The starting design is a 65-residue minibinder that lays two helices against its target, a lipocalin-like domain-containing protein from Cyclobacteriaceae, mostly along the target's loops.

The target: MRTVLKYYLIFIFFAFTACTGTDPEDPKKSAEEIAIEKLAGASGSQTWSLDNGGSISKDGIIVTNDFDGFEIRFIANNAGKTYTAKNSNLLFDTNGNWAFSGGNYDKIILSGIQPASNKEISFTVNQDKLRLEFVVPAPQNARVNALAGFYVIDLTILN

The starting binder: SEIEEVEEGFKENFEWFVRNYKKYMARIEKGDDPEQAKRQLPKAFELFIIDYSSLLEQYEELKNQ

Backbone model:
């Protein structure tokens, strides 16, 4: 009986040690921190561009040429979460703040005065590629906006 | 009414243009990336004209009903 108890304690210790080996350093980062690093990079600043096969579509129609040279940069540091944009044909402001929308850390809202401002933007990051998806509403009252539509923007990291 | 909605559209388009004008003229005056700011004003005006023309077309359609 005492010999069996010793082996029982060793087995429990081994099983406990095996469980700890399945929880590496990455779980120390929150879902929010992981999403920030994906969007704004490990350094706290990351620029995305149309280079290397990027594209923009509006309502399923490719409109990439209307946005030649488009860049968007996400910044996250102790001072806050900010963005800059270039060559967006005024779809975006040239600068402002960004924040997560909802609790899943897969949507953002940008501050500003432009059509994409104050709209919920869904984002997906896969390696060096970013997809942005959002609606610039045509007002339910048939107000015309040349930039209104459903956008899908596919970008790559600008080095 | 549909006419009132188009009239509100004209107002909103004009106010959006004015916000852009004020924003980028202030940057030019301060020397805050003035070459980028100078490029934004023609784009804002172009979009204003496109939307104005579309609203005008809608207005004429509604008046001819």
């Amino acid at each position: 009986m005492r010999t069996v108890l010793k082996y029982y304690l060793i087995f429990i210790f081994f099983a406990f040690t095996a469980c700890t080996g399945t929880d590496p350093e990455d779980p120390k980062k929150s879902a929010e921190e992981i999403a920030i690093e994906k969007l704004a990079g490990a350094s706290g600043s990351q620029t995305w561009s149309l280079d290397n096969g990027g594209s923009i579509s509006k309502d399923g129609i490719i409109v990439t040429n209307d946005f030649d040279g488009f860049e968007i940069r996400f910044i996250a540091n102790n001072a806050g979460k900010t963005y800059t944009a270039k060559n967006s044909n005024l779809l975006f402001d040239t600068n402002g703040n960004w924040a997560f929308s909802g609790g899943n850390y897969d949507k953002i809202i940008l501050s500003g005065i432009q059509p994409a401002s104050n709209k919920e933007i869904s984002f997906t990051v896969n390696q060096d590629k970013l997809r942005l998806e959002f609606v610039v509403p045509a007002p339910q009252n048939a107000r015309v906006n040349a930039l209104a539509g459903f956008y899908v923007i596919d970008l790559t990291i600008l080095n | 009414s549909e006419i009132e909605e188009v009239e509100e559209g004209f107002k909103e388009n004009f106010e959006w243009f004015v916000r852009n004008y004020k924003k980028y003229m202030a940057r030019i005056e301060k020397g805050d990336d003035p070459e980028q700011a100078k490029r934004q004003l023609p784009k804002a005006f172009e979009l204003f004209i496109i939307d104005y023309s579309s609203l005008l077309e809608q207005y004429e359609e509604l008046k001819n009903q």

The first helix reaches the target's Ile113, Gln114 and Arg143. The second runs past target residues Asn89, Leu90 and Val144 to Leu147. All the structures and outcomes here are computed, by predicting each complex and scoring its interface, and none is measured. Each round makes replacements in the parent, the best binder so far.

We begin with Q36D/S54D. The binder's Gln36 rests on the target's Thr94, and Ser54 on Val144. Predicted affinity decreases. The model cannot place this variant reliably, so we have no contacts to explain why.

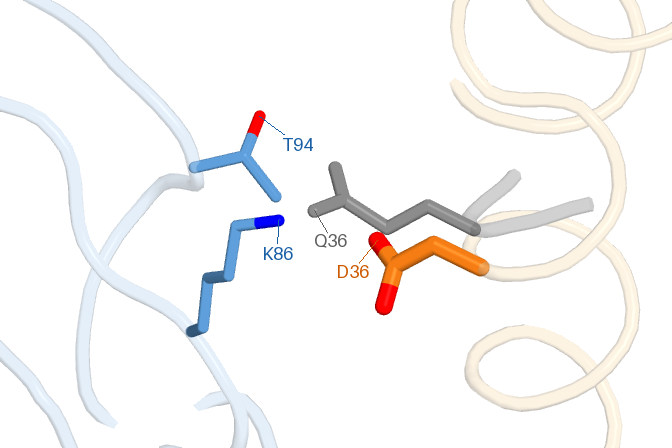
Q36D near target Lys86 and Thr94, with the old side chain gray, the new one orange and target residues blue. The close-ups each come from a single predicted structure, whose polar contacts are dashed; only those that persist from model to model count as bonds in the text.

Round two is Y24L/S54D, changing the tyrosine against target Thr94 and the serine against Val144. This variant is inferior by the score. Its position is again uncertain, and we cannot separate the smaller side chain from the added charge.

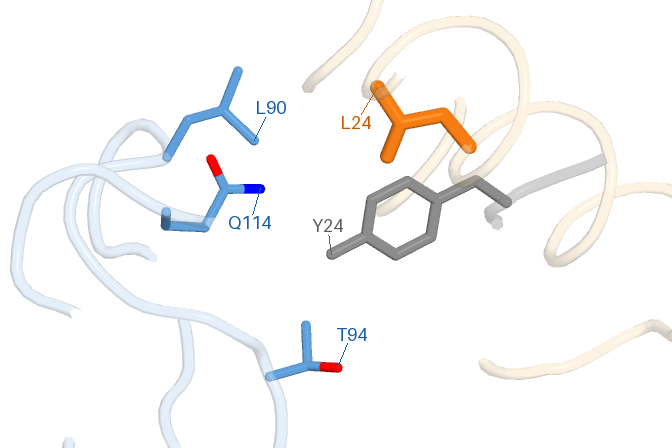
Y24L with target Leu90, Thr94 and Gln114.

Next comes R19Q/S54F. Arg19 lies against the target's Ile113, and Ser54 against Val144. The score is essentially unchanged. Gln19 keeps the Ile113 contact, suggesting that it needs no positive charge, while Phe54 finds no lasting partner.

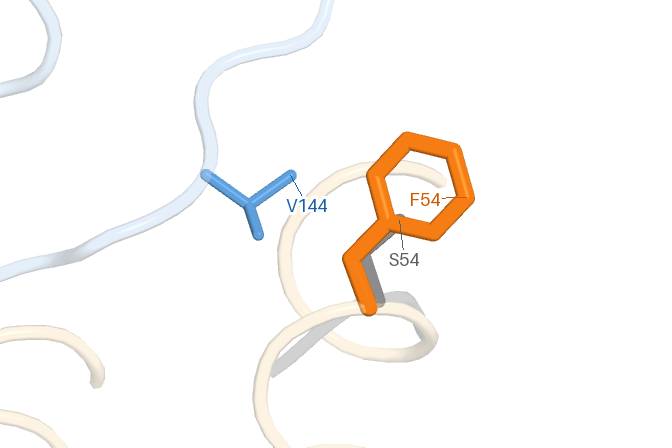
S54F beside target Val144.

In E8Y/L47F/D51F, three aromatic rings arrive together. Glu8 has no regular partner, Leu47 sits on the target's Leu90 and Leu147, and Asp51 meets Asn145 and Ala146, hydrogen-bonding to the latter's backbone. By the model, the variant is less likely to bind. No dependable arrangement emerges. Phenylalanine cannot make the aspartate's hydrogen bond, which is one possible cost.

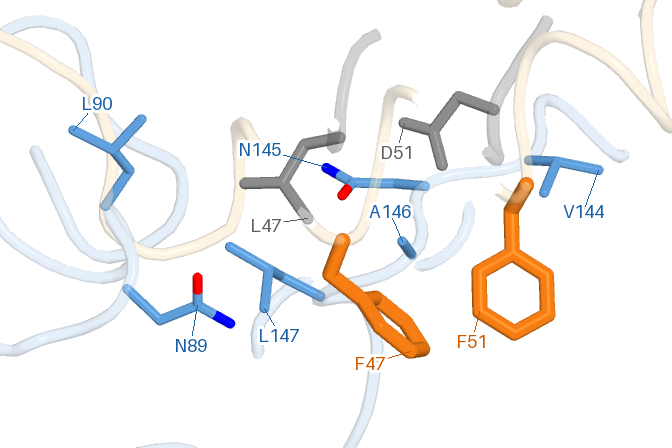
L47F and D51F laid onto the parent's pose, with target Leu90 and Val144 to Leu147.

Round five, Q36V/L47F/L55I, alters the contact with target Thr94, the leucine on Leu90 and Leu147, and a leucine that grazes Val144. Predicted affinity decreases, and the docking is uncertain. A ring at 47 may fit poorly against those leucines, although it has not been tested alone.

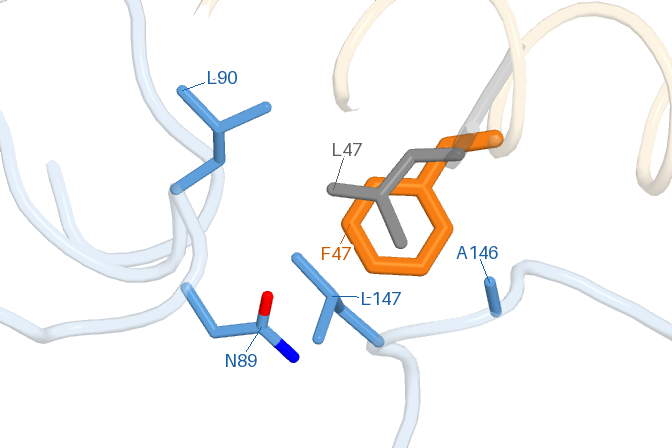
L47F with target Asn89, Leu90, Ala146 and Leu147.

Now take G9L/R27Y/D51E. Gly9 brushes the target's Arg143, Arg27 hydrogen-bonds to Thr94 and Asn95, and Asp51 bonds to the Ala146 backbone. The result is inferior by the score, with no trustworthy placement. Glutamate keeps the charge but adds a carbon, which might spoil a short-range bond; either of the other replacements could also be responsible.

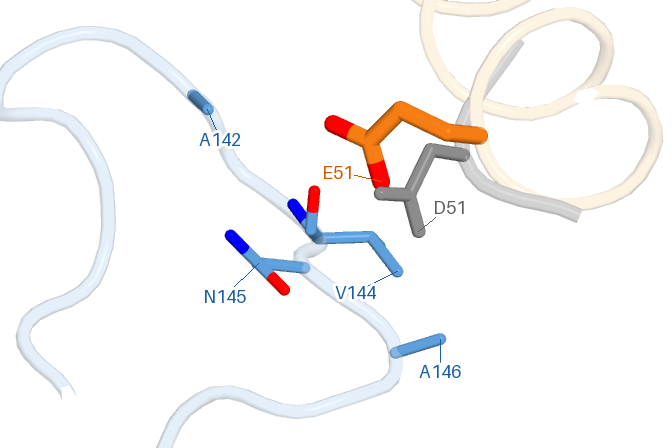
D51E with target Ala142, Val144, Asn145 and Ala146.

With E5L/K43S/L47Y, we change Glu5, against the target's Asn141; Lys43, along Asn89 and Leu90; and Leu47, on Leu90 and Leu147. The model rates this variant less likely to bind and cannot settle where it sits. Shortening one side chain and enlarging another may disturb the fit around Leu90.

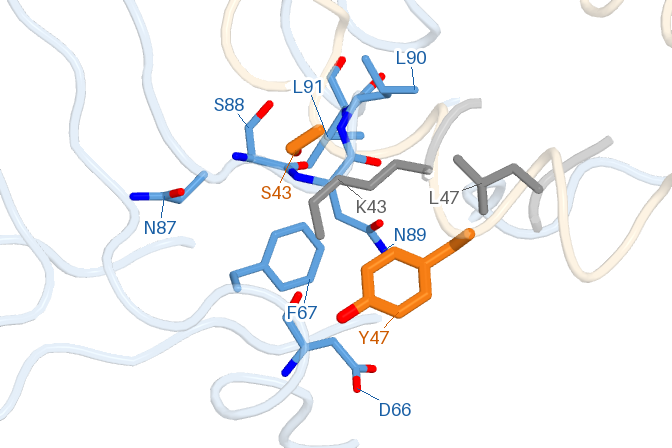
L47Y and K43S laid onto the parent's pose, with target Asp66 and Asn87 to Leu91.

Round eight is E12R/Y24L. Glu12 forms a salt bridge with the target's Arg143, and Tyr24 leans on Thr94. Predicted affinity decreases. Repulsion between two arginines is a plausible cause, but the modelled complex is too uncertain to show it.

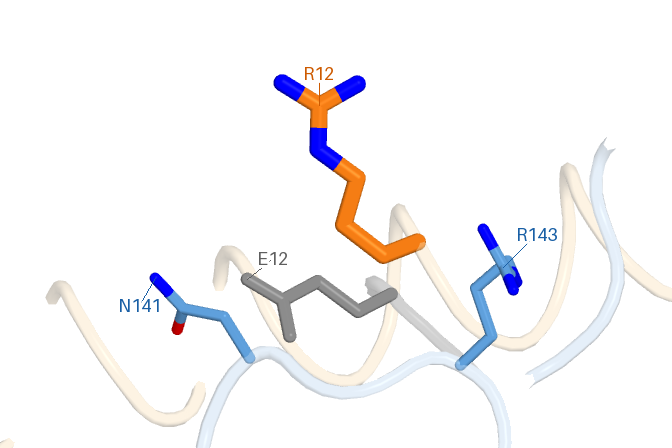
E12R with target Asn141 and Arg143.

Then we have W16R/Q36D/S54D. Trp16 covers the target's Leu90 and hydrogen-bonds to Gln114, while Gln36 touches Thr94 and Ser54 touches Val144. Predicted affinity increases greatly, and this becomes the parent.

Arg16 only skims the target's Val144, and Asp54 stays against that residue. Asp36 now lies by Lys86, a suitable neighbour for an acid, and hydrogen-bonds to the Asn87 backbone. The binder's Arg39 and Gln40 also engage Asn87, as Gln40 and Lys43 give up their packing against Leu90. The same two aspartates lowered the score in round one, so W16R makes the difference in their company. Perhaps removing the bulky tryptophan lets the helices settle differently.

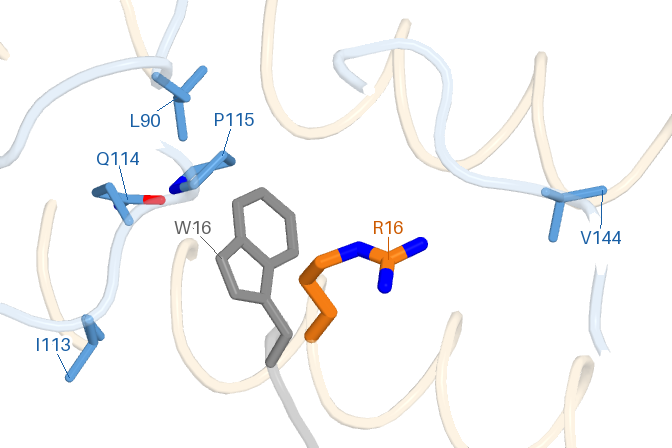
W16R with target Leu90, Ile113, Gln114, Pro115 and Val144.

On this parent we try Y24F/R27K. Tyr24 now rests on the target's Leu90, and Arg27 on Thr94. These conservative replacements prove far inferior by the score. Phe24 retains Leu90, but Lys27 only grazes Thr94 and Asn95, and the binder's Glu5 and Gln40 lose their packing against Asn141 and Asn87. Arginine's broad tip may matter more than charge alone.

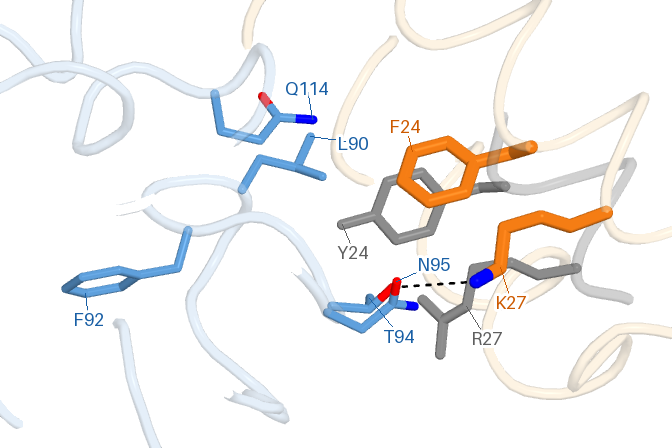
Y24F and R27K with target Leu90, Thr94, Asn95 and Gln114.

Round eleven, E5H/L47I, changes the glutamate at target Asn141 and the leucine at Leu90 and Leu147. Binding is much less likely, by the model, and no clear pose remains. Isoleucine is just as hydrophobic as leucine but branches nearer the backbone, so shape may count here, unless the histidine is responsible.

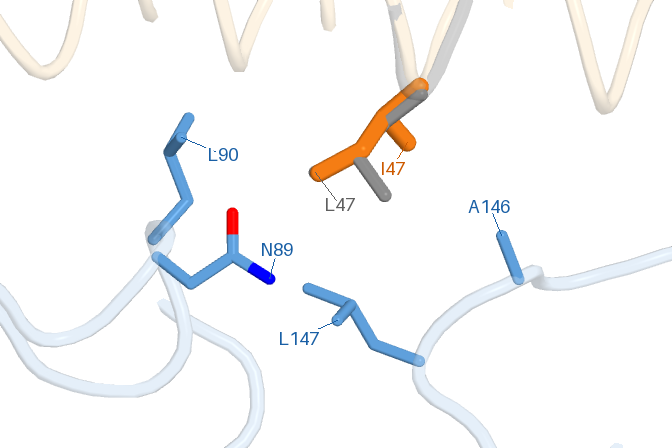
L47I with target Asn89, Leu90, Ala146 and Leu147.

Next is E5D/D54M/L55F. Glu5 reaches the target's Asn141, while Asp54 and Leu55 both contact Val144. Predicted affinity decreases sharply, leaving the binder's placement in doubt. A shorter reach at 5 or crowding around Val144 could each contribute.

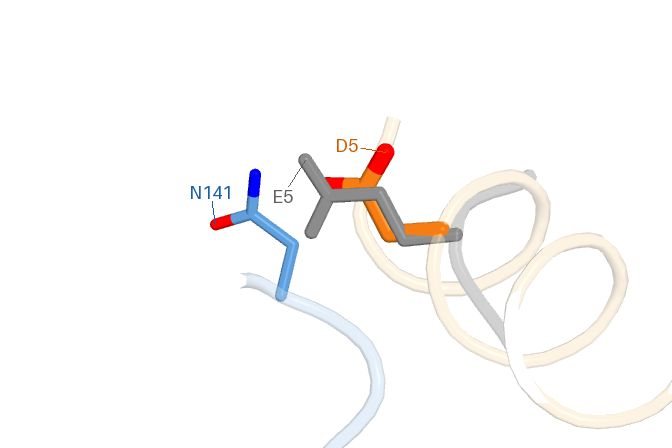
E5D laid onto the parent's pose, beside target Asn141.

That brings us to K23M/Y24L. Lys23 makes a salt bridge with the target's Asp93, and Tyr24 lies on Leu90. The variant is superior by the score and takes over as the parent. Leu24 keeps the Leu90 contact, while Met23 trades the bridge for light contact with Leu90 and Gln114. Nonpolar side chains may suit this patch, though neither replacement is isolated. Y24L appeared in two lower-scoring variants earlier, so its value may depend on its surroundings.

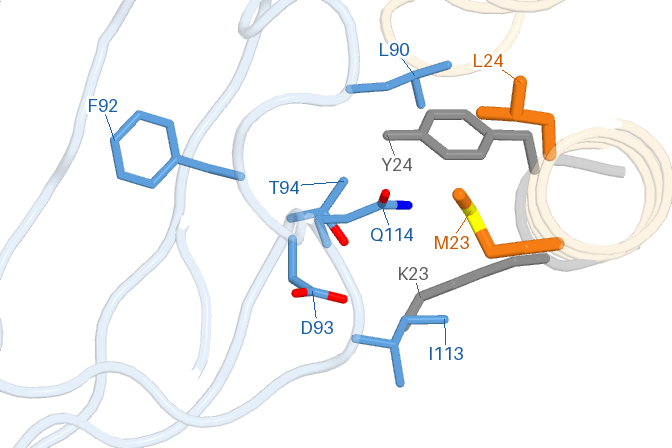
Y24L and K23M with target Leu90, Asp93, Thr94 and Gln114.

Round fourteen is R19L/R27S/L55D, at residues touching the target's Ile113, Thr94 and Val144, respectively. Predicted affinity decreases. Leu19 still meets Ile113, but Ser27 and Asp55 hold no lasting contacts. The binder's Gln58 gains Arg143, while Asp51 loses packing against Val144 and Ala146. Serine is probably too short, and aspartate a poor substitute for leucine beside a valine.

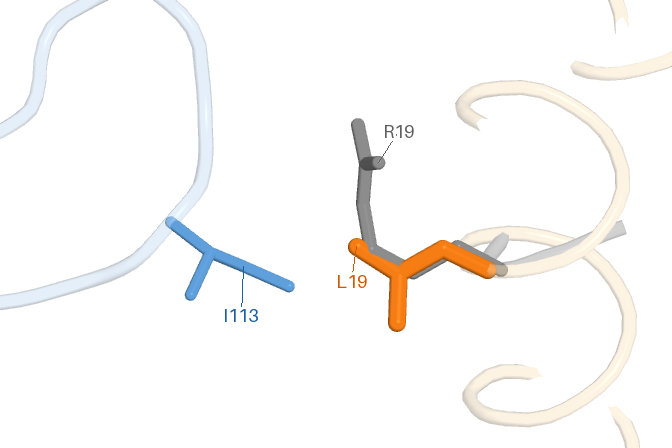
R19L beside target Ile113.

E5Q/R39Q removes two charges: Glu5 at the target's Asn141, and Arg39, which hydrogen-bonds to Asn87. By the model, this variant is less likely to bind. Gln5 preserves its contact, but Gln39 scarcely reaches Asn87, making the lost hydrogen bond the likelier cause.

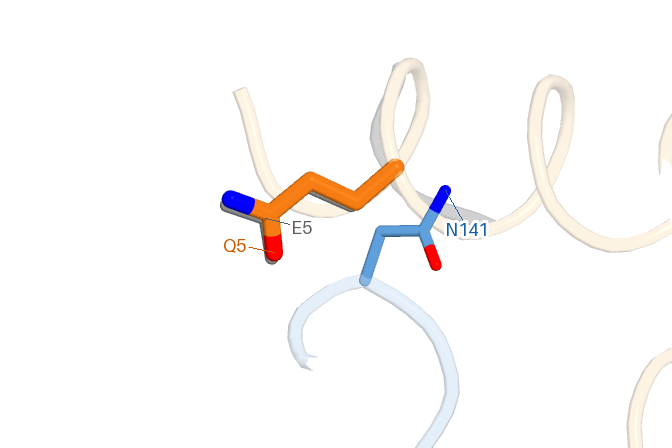
E5Q beside target Asn141.

Now consider G9A/R39K. Gly9 has no consistent partner in this parent, and Arg39 donates its hydrogen bond to the target's Asn87. The pair is inferior by the score. Yet Ala9 gains a contact with Ala142 and Lys39 keeps the bond, so the contacts do not explain the decrease.

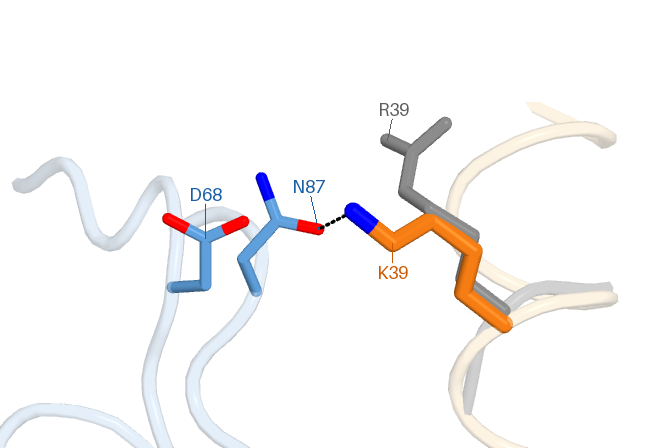
R39K with target Asp68 and Asn87.

In R27K/R39F/A44Y, we replace the arginines at target Thr94 and Asn87, along with an alanine that just brushes Leu90. Predicted affinity decreases steeply, and the model offers no reliable complex. Phenylalanine cannot hydrogen-bond to Asn87, and tyrosine may crowd Leu90. R27K was also part of an earlier large drop.

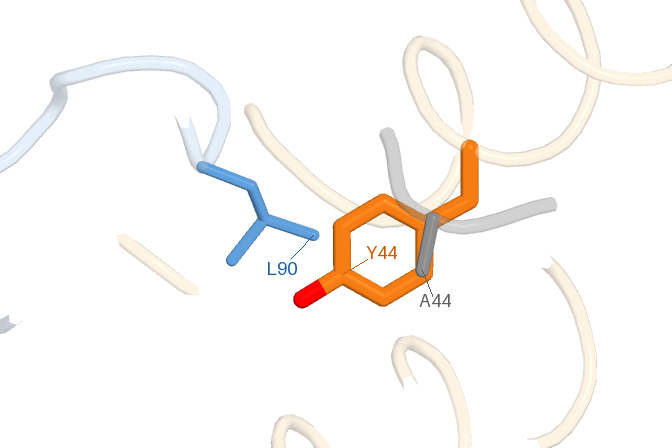
A44Y beside target Leu90.

Round eighteen is Q40T/K43Q. Gln40 lies against the target's Asn87 and hydrogen-bonds to the backbone of Asn89 and Leu90, while Lys43 rests on Asn89. This variant is far less likely to bind, by the model. Gln43 keeps Asn89, but Thr40 merely contacts Leu90, without either bond. The binder's Leu47 also loses Leu90 and gains Ala146. Threonine is probably too short to reach that backbone.

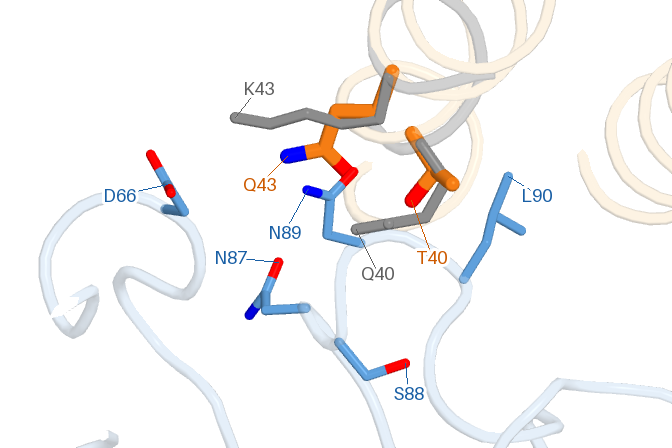
Q40T and K43Q with target Asp66 and Asn87 to Leu90.

The best design overall comes from round thirteen and carries W16R/K23M/Y24L/Q36D/S54D. It is far superior to the start by the score, and its interface is predicted with confidence.

Its sequence: SEIEEVEEGFKENFERFVRNYKMLMARIEKGDDPEDAKRQLPKAFELFIIDYSDLLEQYEELKNQ

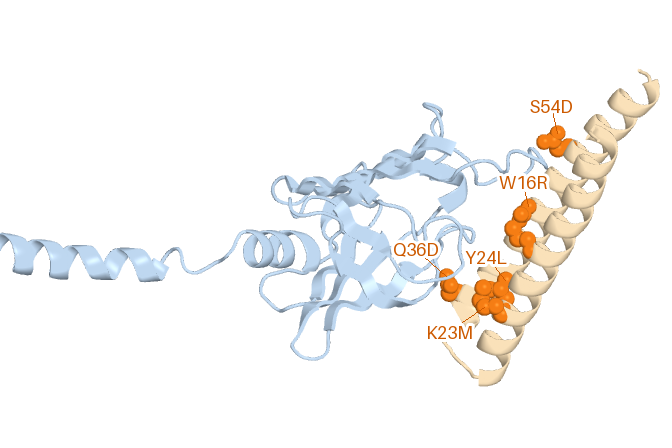
The whole final complex, with the target pale blue, the binder pale orange and the side chains changed from the start as orange spheres.

So what does this target want? Remembering that the replacements came in groups, the predictions favor polar partners along the target's Lys86 to Leu90 stretch. The binder supplies Asp33 for a salt bridge to Lys86, Asp36 and Arg39 for hydrogen bonds to Asn87, and Gln40 to reach the backbone of Asn89 and Leu90. For the target's nonpolar side chains, they favor leucines: binder positions 24 and 47 against Leu90, 47 also against Leu147, and 55 against Val144. A short acid at 51 bonds to the target's Ala146 backbone, Asn20 bonds to its Gln114, and Arg27 and Glu5 hold its Thr94 and Asn141.

The predictions argue against rings or isoleucine at binder position 47, shortening Gln40, and keeping tryptophan at 16 alongside the aspartates at 36 and 54. Every variant that replaces Glu5, Arg27, Arg39 or Asp51 scores lower, even when the charge is kept, so reach and shape appear to matter as well as chemical class.